Interviewer: The target is ribonuclease H from the Parcubacteria group: MIALYTDGGARGNPGIAGAGVHIQNEESETIEDCSKALGTATNNEAEYHAVILGLSRLIERYGGALTGMQVELKLDSELIGRQLIGTYRVKSPRLRALYNEVTRLRHSVPLLTITTIPREENKIADKLANKAMDGQK

The starting binder is a nanobody: QVQLQESGGGLVQPGGSLRLSCAASGSTFGIYMPGWYRQPPGKQREWVATIGARGNIYYADSVKGRFAISRDNAKNTVYLQMNDLKPEDTAVYYCNAQGDRGHSWGQGTQVTVSS

Backbone model:
Amino acid sequence: MIALYTDGGARGNPGIAGAGVHIQNEESETIEDCSKALGTATNNEAEYHAVILGLSRLIERYGGALTGMQVELKLDSELIGRQLIGTYRVKSPRLRALYNEVTRLRHSVPLLTITTIPREENKIADKLANKAMDGQK
Amino acid sequence: QVQLQESGGGLVQPGGSLRLSCAASGSTFGIYMPGWYRQPPGKQREWVATIGARGNIYYADSVKGRFAISRDNAKNTVYLQMNDLKPEDTAVYYCNAQGDRGHSWGQGTQVTVSS
Repeated sequence: MIALYTDGGARGNPGIAGAGVHIQNEESETIEDCSKALGTATNNEAEYHAVILGLSRLIERYGGALTGMQVELKLDSELIGRQLIGTYRVKSPRLRALYNEVTRLRHSVPLLTITTIPREENKIADKLANKAMDGQK
Repeated sequence: QVQLQESGGGLVQPGGSLRLSCAASGSTFGIYMPGWYRQPPGKQREWVATIGARGNIYYADSVKGRFAISRDNAKNTVYLQMNDLKPEDTAVYYCNAQGDRGHSWGQGTQVTVSS
């Protein structure tokens, strides 16, 4: 099972934003760390961009093999987590576009589980997101 | 943990129709993204159709207009109506309930389109 940790943040809402992704194998060894500068975005937009980044990296790395791989998406935003599993609505047109992109990527990851985790358990992805925000200064 | 049982496959001539069923037990399709995938002979498993977590329906380009995915929450079942079948639709068809803990693929159901 692969653990995909994602975190997005902004300095201001909207503000300078970044996405962080930390990917582990079953042995908790790092498969890949990445981050992405997002320019100006809201916190929620940054969270969605982190999920898009993480899923995109898995798809590029594994291709069709992903259909047989269990992936746990771990994020610390309860709002985004609940929107992705369908219990909360996505009202904003900007967030809905990002939600739809995640949905398209999820077709390549059929064994995806989505888990909301405490912020204390998402430190690596958080650090990567902050690195991306800092690099824009 | 959800267990999935696919059924409804068979041998059919080109242009024919089949309806596949996927019954879930142990859990529900509820808020997850139920979907259909297929594995053609000698190829990797590929996506066919999904009901999104918000209820929106998505199809692979190769099946748009010919296949229809649906669900019956009361029966905890997902369906795939396949019309105008072509030889390239020959595959083992699998359903899936994305987002469910510890889920895996079922046994699948064979669809063979041949004259």

Where does it sit?

Designer: Nothing here is measured in a lab: structures and outcomes alike are computed predictions. Numbering runs sequentially along each chain, with no antibody scheme.

The site covers the target helix bearing Y99, T103, R106 and H107, the following stretch from V109 onward, and a patch around I85. The binder's CDR1 lays I31 against target I85 and T87, and M33 against target R106. In CDR2, T50 and Y58 meet target H107. In CDR3, N96, Q98 and H103 hydrogen-bond to the target backbone at V109 or P110. Framework residues Y37, W47 and W105 gather around target H107, P110 and L111.

Interviewer: Is the Y32D+N56S mutant a gain or a loss for binding?

Designer: A large predicted loss against the starting design, which remains our baseline. Neither Y32 in CDR1 nor N56 in CDR2 has a lasting contact with the target, yet the mutant cannot be placed reliably. The contacts don't explain this, and neither edit can be blamed alone.

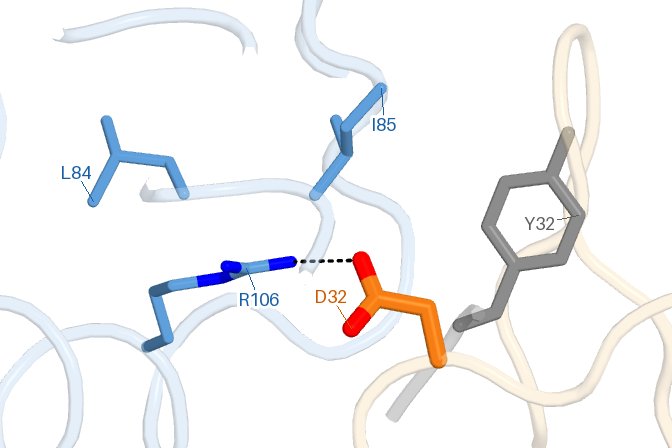
Y32D near target L84, I85 and R106, with the old side chain gray, the new one orange and target residues blue. In every panel, a dashed line is a polar contact in that particular model; the description keeps to bonds found in a majority of the models.

Interviewer: Does A53G leave the target bound more firmly than the baseline does?

Designer: No, far less firmly, by prediction. A53 in CDR2 only grazes target L84, I85, G86 and Y99, but with glycine no dependable complex emerges. Removing the side chain gives a backbone more freedom, so the loop may hold its shape less well.

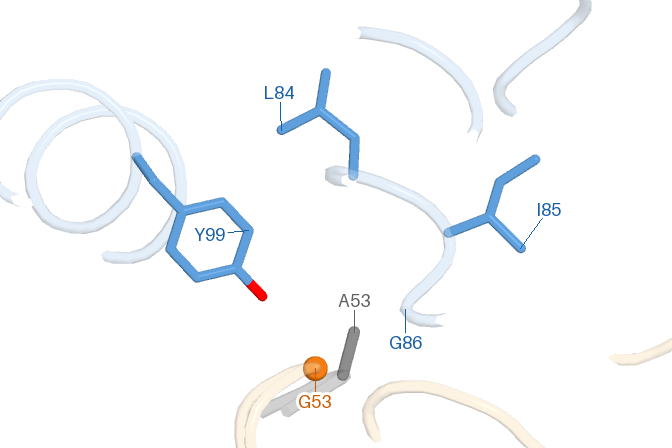
A53G beside target L84, I85, G86 and Y99.

Interviewer: Suppose R54D+Q98M were present. Would this be a poorer binder?

Designer: No, it is predicted to be about as good. Binder R54 packs against target Y99 and the like-charged R89. Aspartate stays on that tyrosine, adds a backbone hydrogen bond to it and forms a salt bridge with target R96. Meanwhile, methionine gives up binder Q98's hydrogen bonds to target R106 and V109, and merely brushes target T113. A gain and a loss may be cancelling. Neither edit is kept.

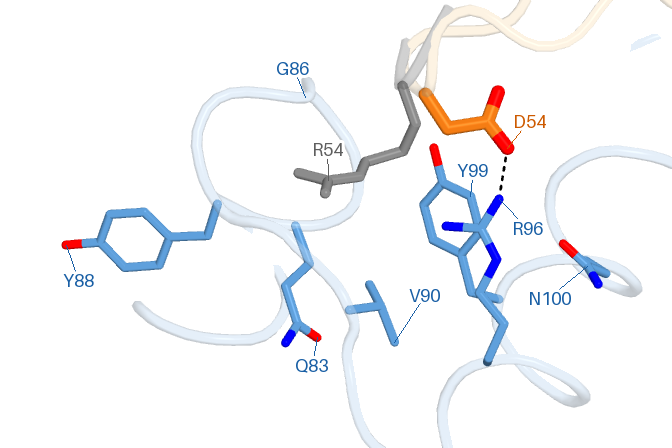
R54D among target V90, R96, Y99 and N100.

Interviewer: Before I put H103I+S104Y on the order sheet, does it hurt binding?

Designer: Yes, predicted binding suffers badly. Binder H103 hydrogen-bonds with target Q70 and P110 and rests on target L111, which binder S104 just reaches. The mutant has no trustworthy placement. A branched hydrophobe followed by a large ring may fit this part of CDR3 poorly, though their effects can't be separated.

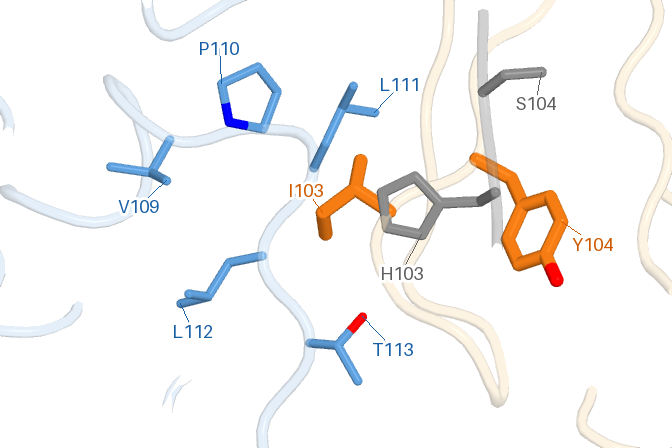
H103I+S104Y along target V109 through T113.

Interviewer: Which direction does binding move with R54K+Y58M+R101S?

Designer: Sharply downward in the prediction. Binder Y58 lies across target T103 and H107, binder R54 meets target R89 and Y99, and binder R101 has no regular partner. The mutant's position is too uncertain to read new contacts. Losing the flat ring against the helix is a plausible cause, but all three edits are suspects.

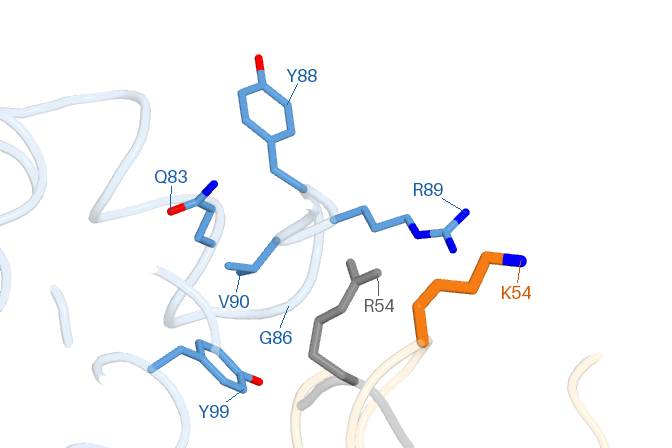
R54K near target R89, V90 and Y99.

Interviewer: Tell me whether Y32D+G102S+H103S binds better or worse than the baseline.

Designer: Far better, as modelled, and it becomes the baseline. Binder position 32 still has no persistent contact, while S102 now skims target T113. Binder S103 trades histidine's bonds with target Q70 and P110 for one to the backbone of target L111, keeping the packing there. Elsewhere, binder G99 gains a backbone-to-backbone hydrogen bond with target I114, and binder D100 settles against target I85.

The serines may let CDR3 lie closer along the target strand, although no edit is isolated. Y32D, also present in the first mutant, is evidently tolerable in this company.

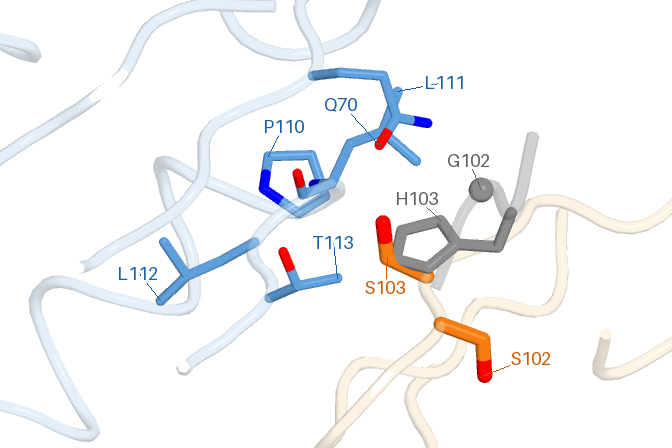
G102S+H103S beside target Q70 and P110 through T113.

Interviewer: On that baseline, is R101Y+S103L a gain or a loss?

Designer: A heavy computed loss. Binder R101 only grazes target T113, while binder S103 bonds to and packs against target L111. The mutant finds no convincing position. Leucine adds bulk and removes a hydroxyl next to the target backbone, which may matter, but the tyrosine could contribute too.

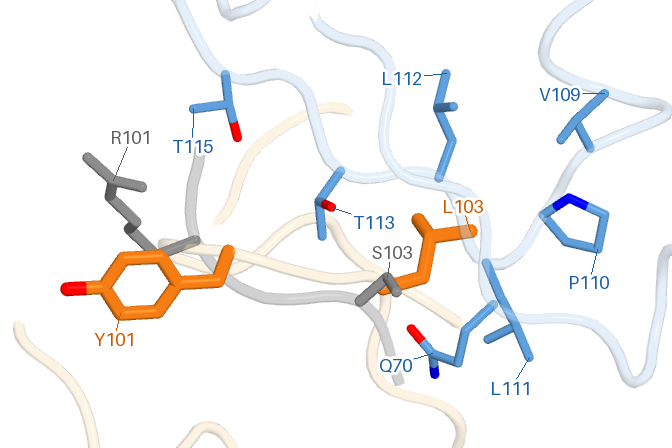
R101Y+S103L near target Q70, L111, T113 and T115.

Interviewer: Does N96V+Q98Y+D100L hold the target more firmly?

Designer: No, much less firmly, according to the prediction. Binder N96 hydrogen-bonds to the backbone of target P110, binder Q98 to target R106 and V109, and binder D100 touches target I85. No reliable arrangement remains afterward. Valine has no polar side-chain group and tyrosine cannot copy an amide's geometry, so I suspect the lost bonds, without clearing D100L.

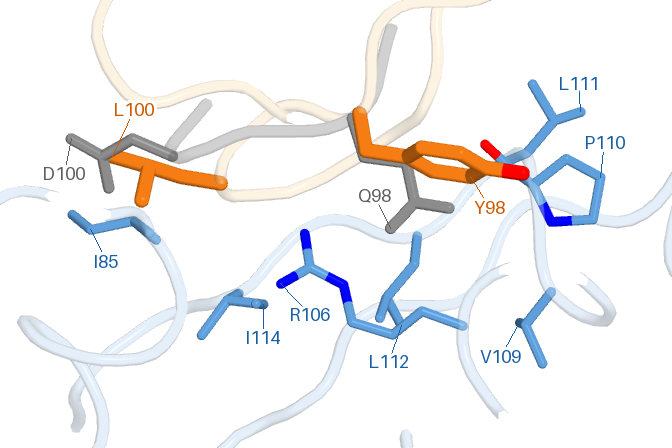
Q98Y+D100L with target I85, R106, V109, P110 and I114.

Interviewer: Suppose F29S were present. Would binding be poorer?

Designer: Yes, it is expected to be far poorer. Neither side chain at this CDR1 position holds a target contact. Binder D32 even gains a salt bridge with target R106, although binder Q98 stops packing on that arginine. Those shifts don't account for the drop. Phenylalanine here commonly anchors CDR1 into a nanobody's core, so serine may undermine the loop's support.

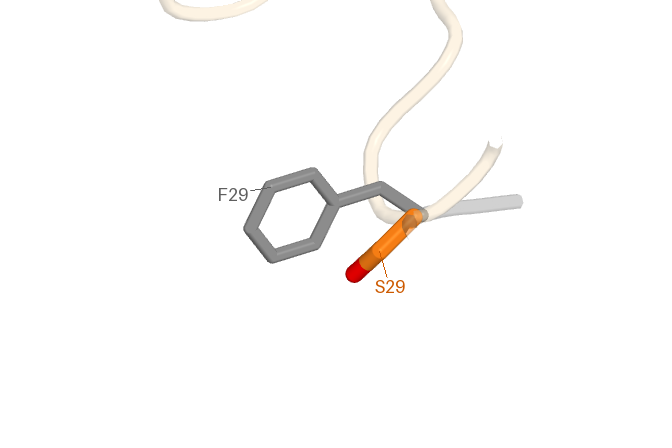
F29S, with no target residue close enough to draw.

Interviewer: Before I order S102Q+S103W, does it hurt binding?

Designer: Yes, modelled binding suffers greatly. Binder S102 just reaches target T113, and binder S103 lies against target L111, bonded to its backbone. With both enlarged, it is unclear where the binder sits. Tryptophan may be too bulky for that close approach, though glutamine could share the blame.

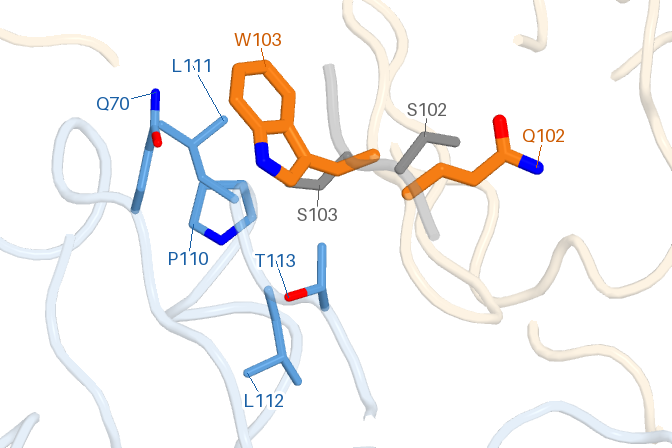
S102Q+S103W near target Q70 and P110 through T113.

Interviewer: Which way does binding move with D100R?

Designer: Steeply downward in the prediction. Arginine rests on target I85 as aspartate does, but other contacts go: binder S103's bond to target L111, binder Q98's packing on target R106 and binder Y37's packing on target H107. In this baseline, accommodating the longer, positive side chain may disturb the wider fit.

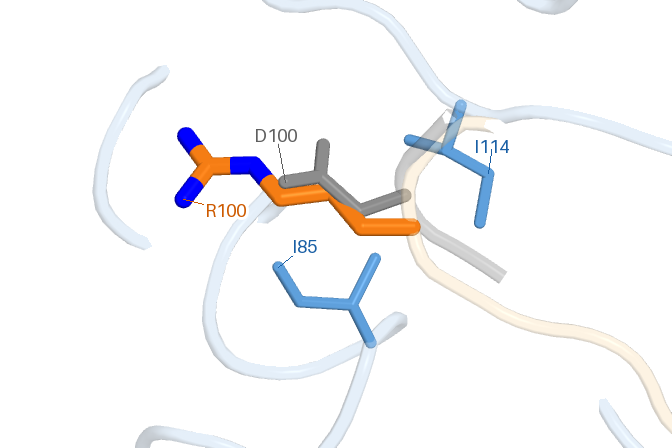
D100R beside target I85 and I114.

Interviewer: Does D100N bind better or worse than the baseline?

Designer: Worse, as computed, though by less than arginine. Asparagine preserves the size and the contact with target I85 while removing the charge. CDR1 gains some packing, but binder Y58 loses a hydrogen bond to the target's N100, and binder Y37 and W105 lose packing on target H107 and T67, respectively. Again the cost appears to fall away from the edit.

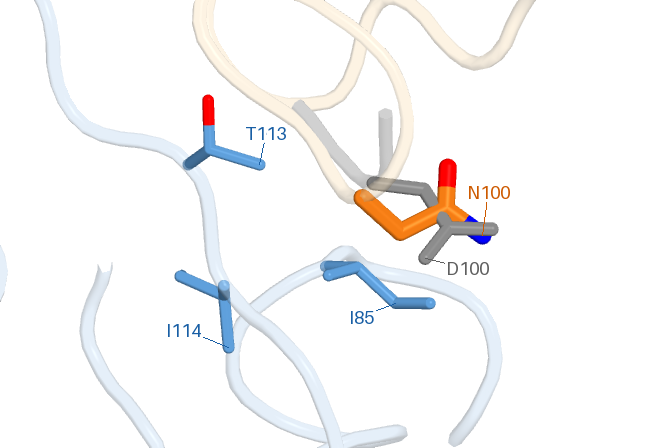
D100N beside target I85, T113 and I114.

Interviewer: Would you call I31V+G99F a gain or a loss?

Designer: A large loss for predicted binding. Binder I31 skims target I85 and T87, and valine packs on the latter. Phenylalanine loses binder G99's backbone bond with target I114 and scarcely reaches target T113, while binder W105 loses its hold on target T67. Glycine probably permits a close backbone approach that a ring obstructs, though the pair doesn't prove it.

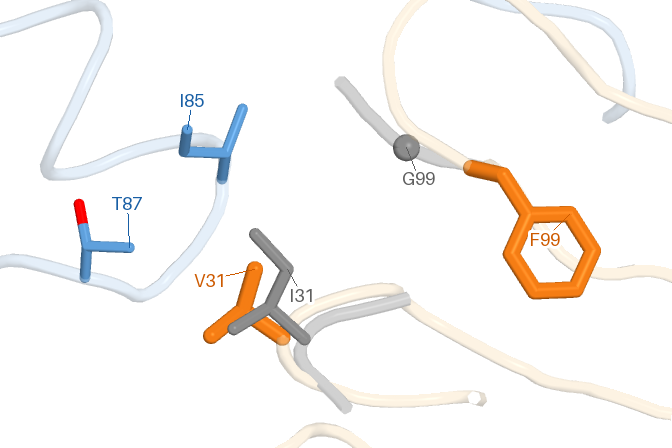
I31V+G99F with target I85 and T87.

Interviewer: Does A53S leave the target bound more firmly?

Designer: Yes, more firmly by prediction, and it joins the baseline. Alanine has no consistent contact at this stage, whereas serine lightly touches target I85 and G86. Binder S103 swaps its bond to target L111 for a backbone bond with target Q70, and binder Y37 and Q98 lose some packing, so the contacts give a mixed account. Serine may preserve the backbone restraint that glycine lacks while offering a small polar group to the target surface.

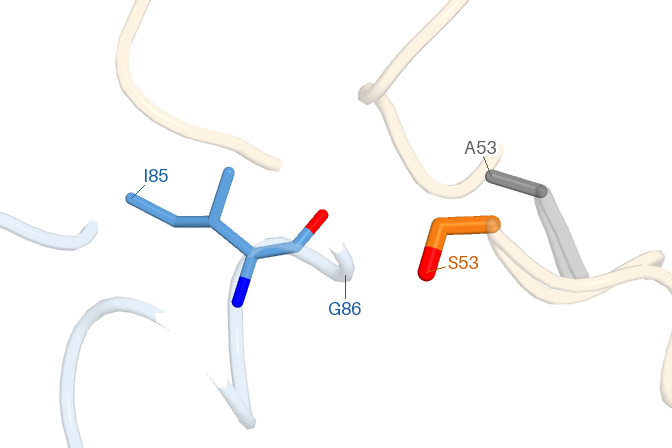
A53S next to target I85 and G86.

Interviewer: Suppose G52D+D100R were added. Would this become a poorer binder?

Designer: No, a better one as computed, and both edits carry forward. Binder G52 has no stable contact, but aspartate packs against target Y99 and T103, and the backbone of binder S53 gains a bond to that tyrosine. Binder R54 moves from target R89 to R96, despite the like charge. At binder position 100, a glancing touch becomes packing on target I85.

D100R alone is a large predicted loss on the earlier baseline. Either the altered CDR2 makes arginine useful, or G52D outweighs its cost.

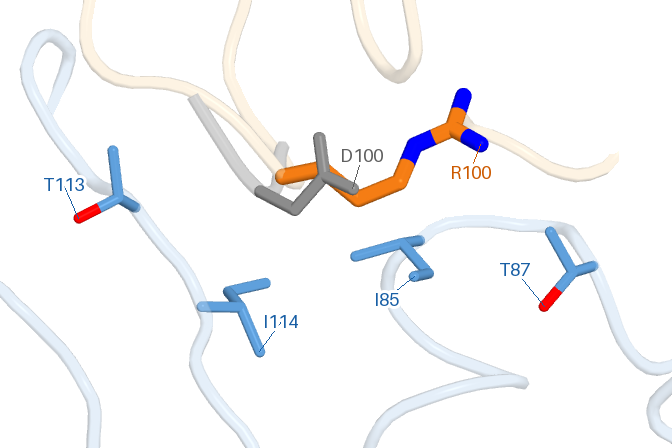
D100R among target I85, T87, T113 and I114.

Interviewer: Before N96L goes on the order sheet, does it hurt?

Designer: Yes, predicted binding suffers. Leucine still rests on target P110 but cannot make asparagine's hydrogen bond to its backbone. Binder Q98 picks up a bond there, yet binder M33 comes off target R106, and binder D52 and S53 lose contacts with target Y99. Since the two side chains are similar in size, the amide seems to be what matters.

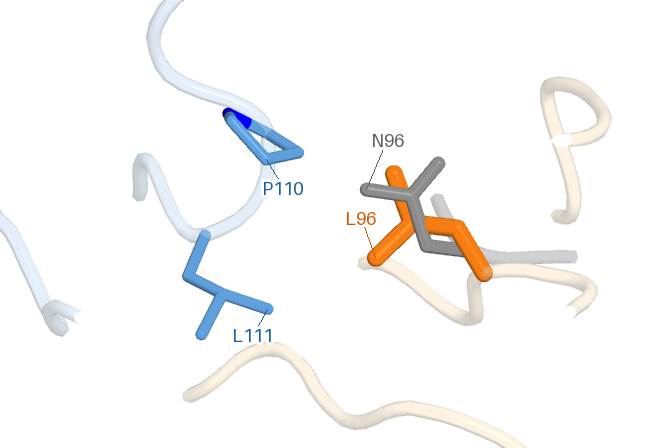
N96L against target P110 and L111.

Interviewer: In which direction does S102N+S103N move binding?

Designer: Expected binding falls a long way. Binder S102 brushes target Q70 and T113, and the backbone of binder S103 bonds with that glutamine. With two asparagines, the complex cannot be modelled with confidence. Polarity alone seems insufficient, and one or both positions may lack room.

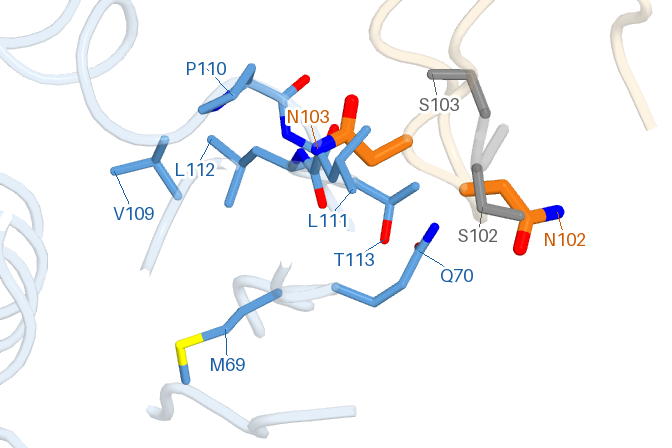
S102N+S103N near target M69, Q70 and V109 through T113.

Interviewer: Which design comes out best overall?

Designer: The one carrying Y32D+G52D+A53S+D100R+G102S+H103S, with a confidently modelled interface and far better predicted binding than the start. Its sequence is: QVQLQESGGGLVQPGGSLRLSCAASGSTFGIDMPGWYRQPPGKQREWVATIDSRGNIYYADSVKGRFAISRDNAKNTVYLQMNDLKPEDTAVYYCNAQGRRSSSWGQGTQVTVSS

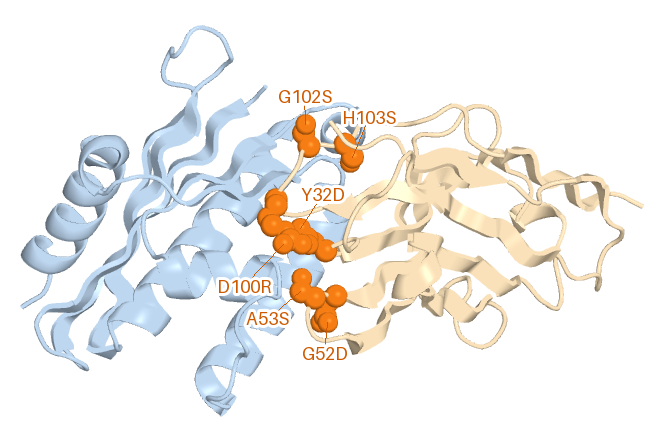
The whole final complex, with the target pale blue, the binder pale orange and side chains that differ from the start as orange spheres.

Interviewer: What does this target want from a binder?

Designer: The predictions favor a CDR3 that hydrogen-bonds to the target backbone between R106 and I114. That means amides at binder 96 and 98, probably glycine at 99, and small serines at 102 and 103, although the evidence for all but 96 comes from combined edits. They retain the binder aromatics Y37, W47, Y58 and W105 around target H107, P110 and L111, with binder M33 on target R106. In CDR2 they favor serine at 53, which ends up bonded to the backbone of target L84, and aspartate at 52 against target Y99 and T103, accompanied by binder R100 on target I85.

They disfavor glycine at binder 53, leucine at 96, serine in place of F29, and combinations that put bulky hydrophobes at 99 or 103. Binder position 100 needs judging together with the rest of the design, since the same arginine appears in both a loss and a gain.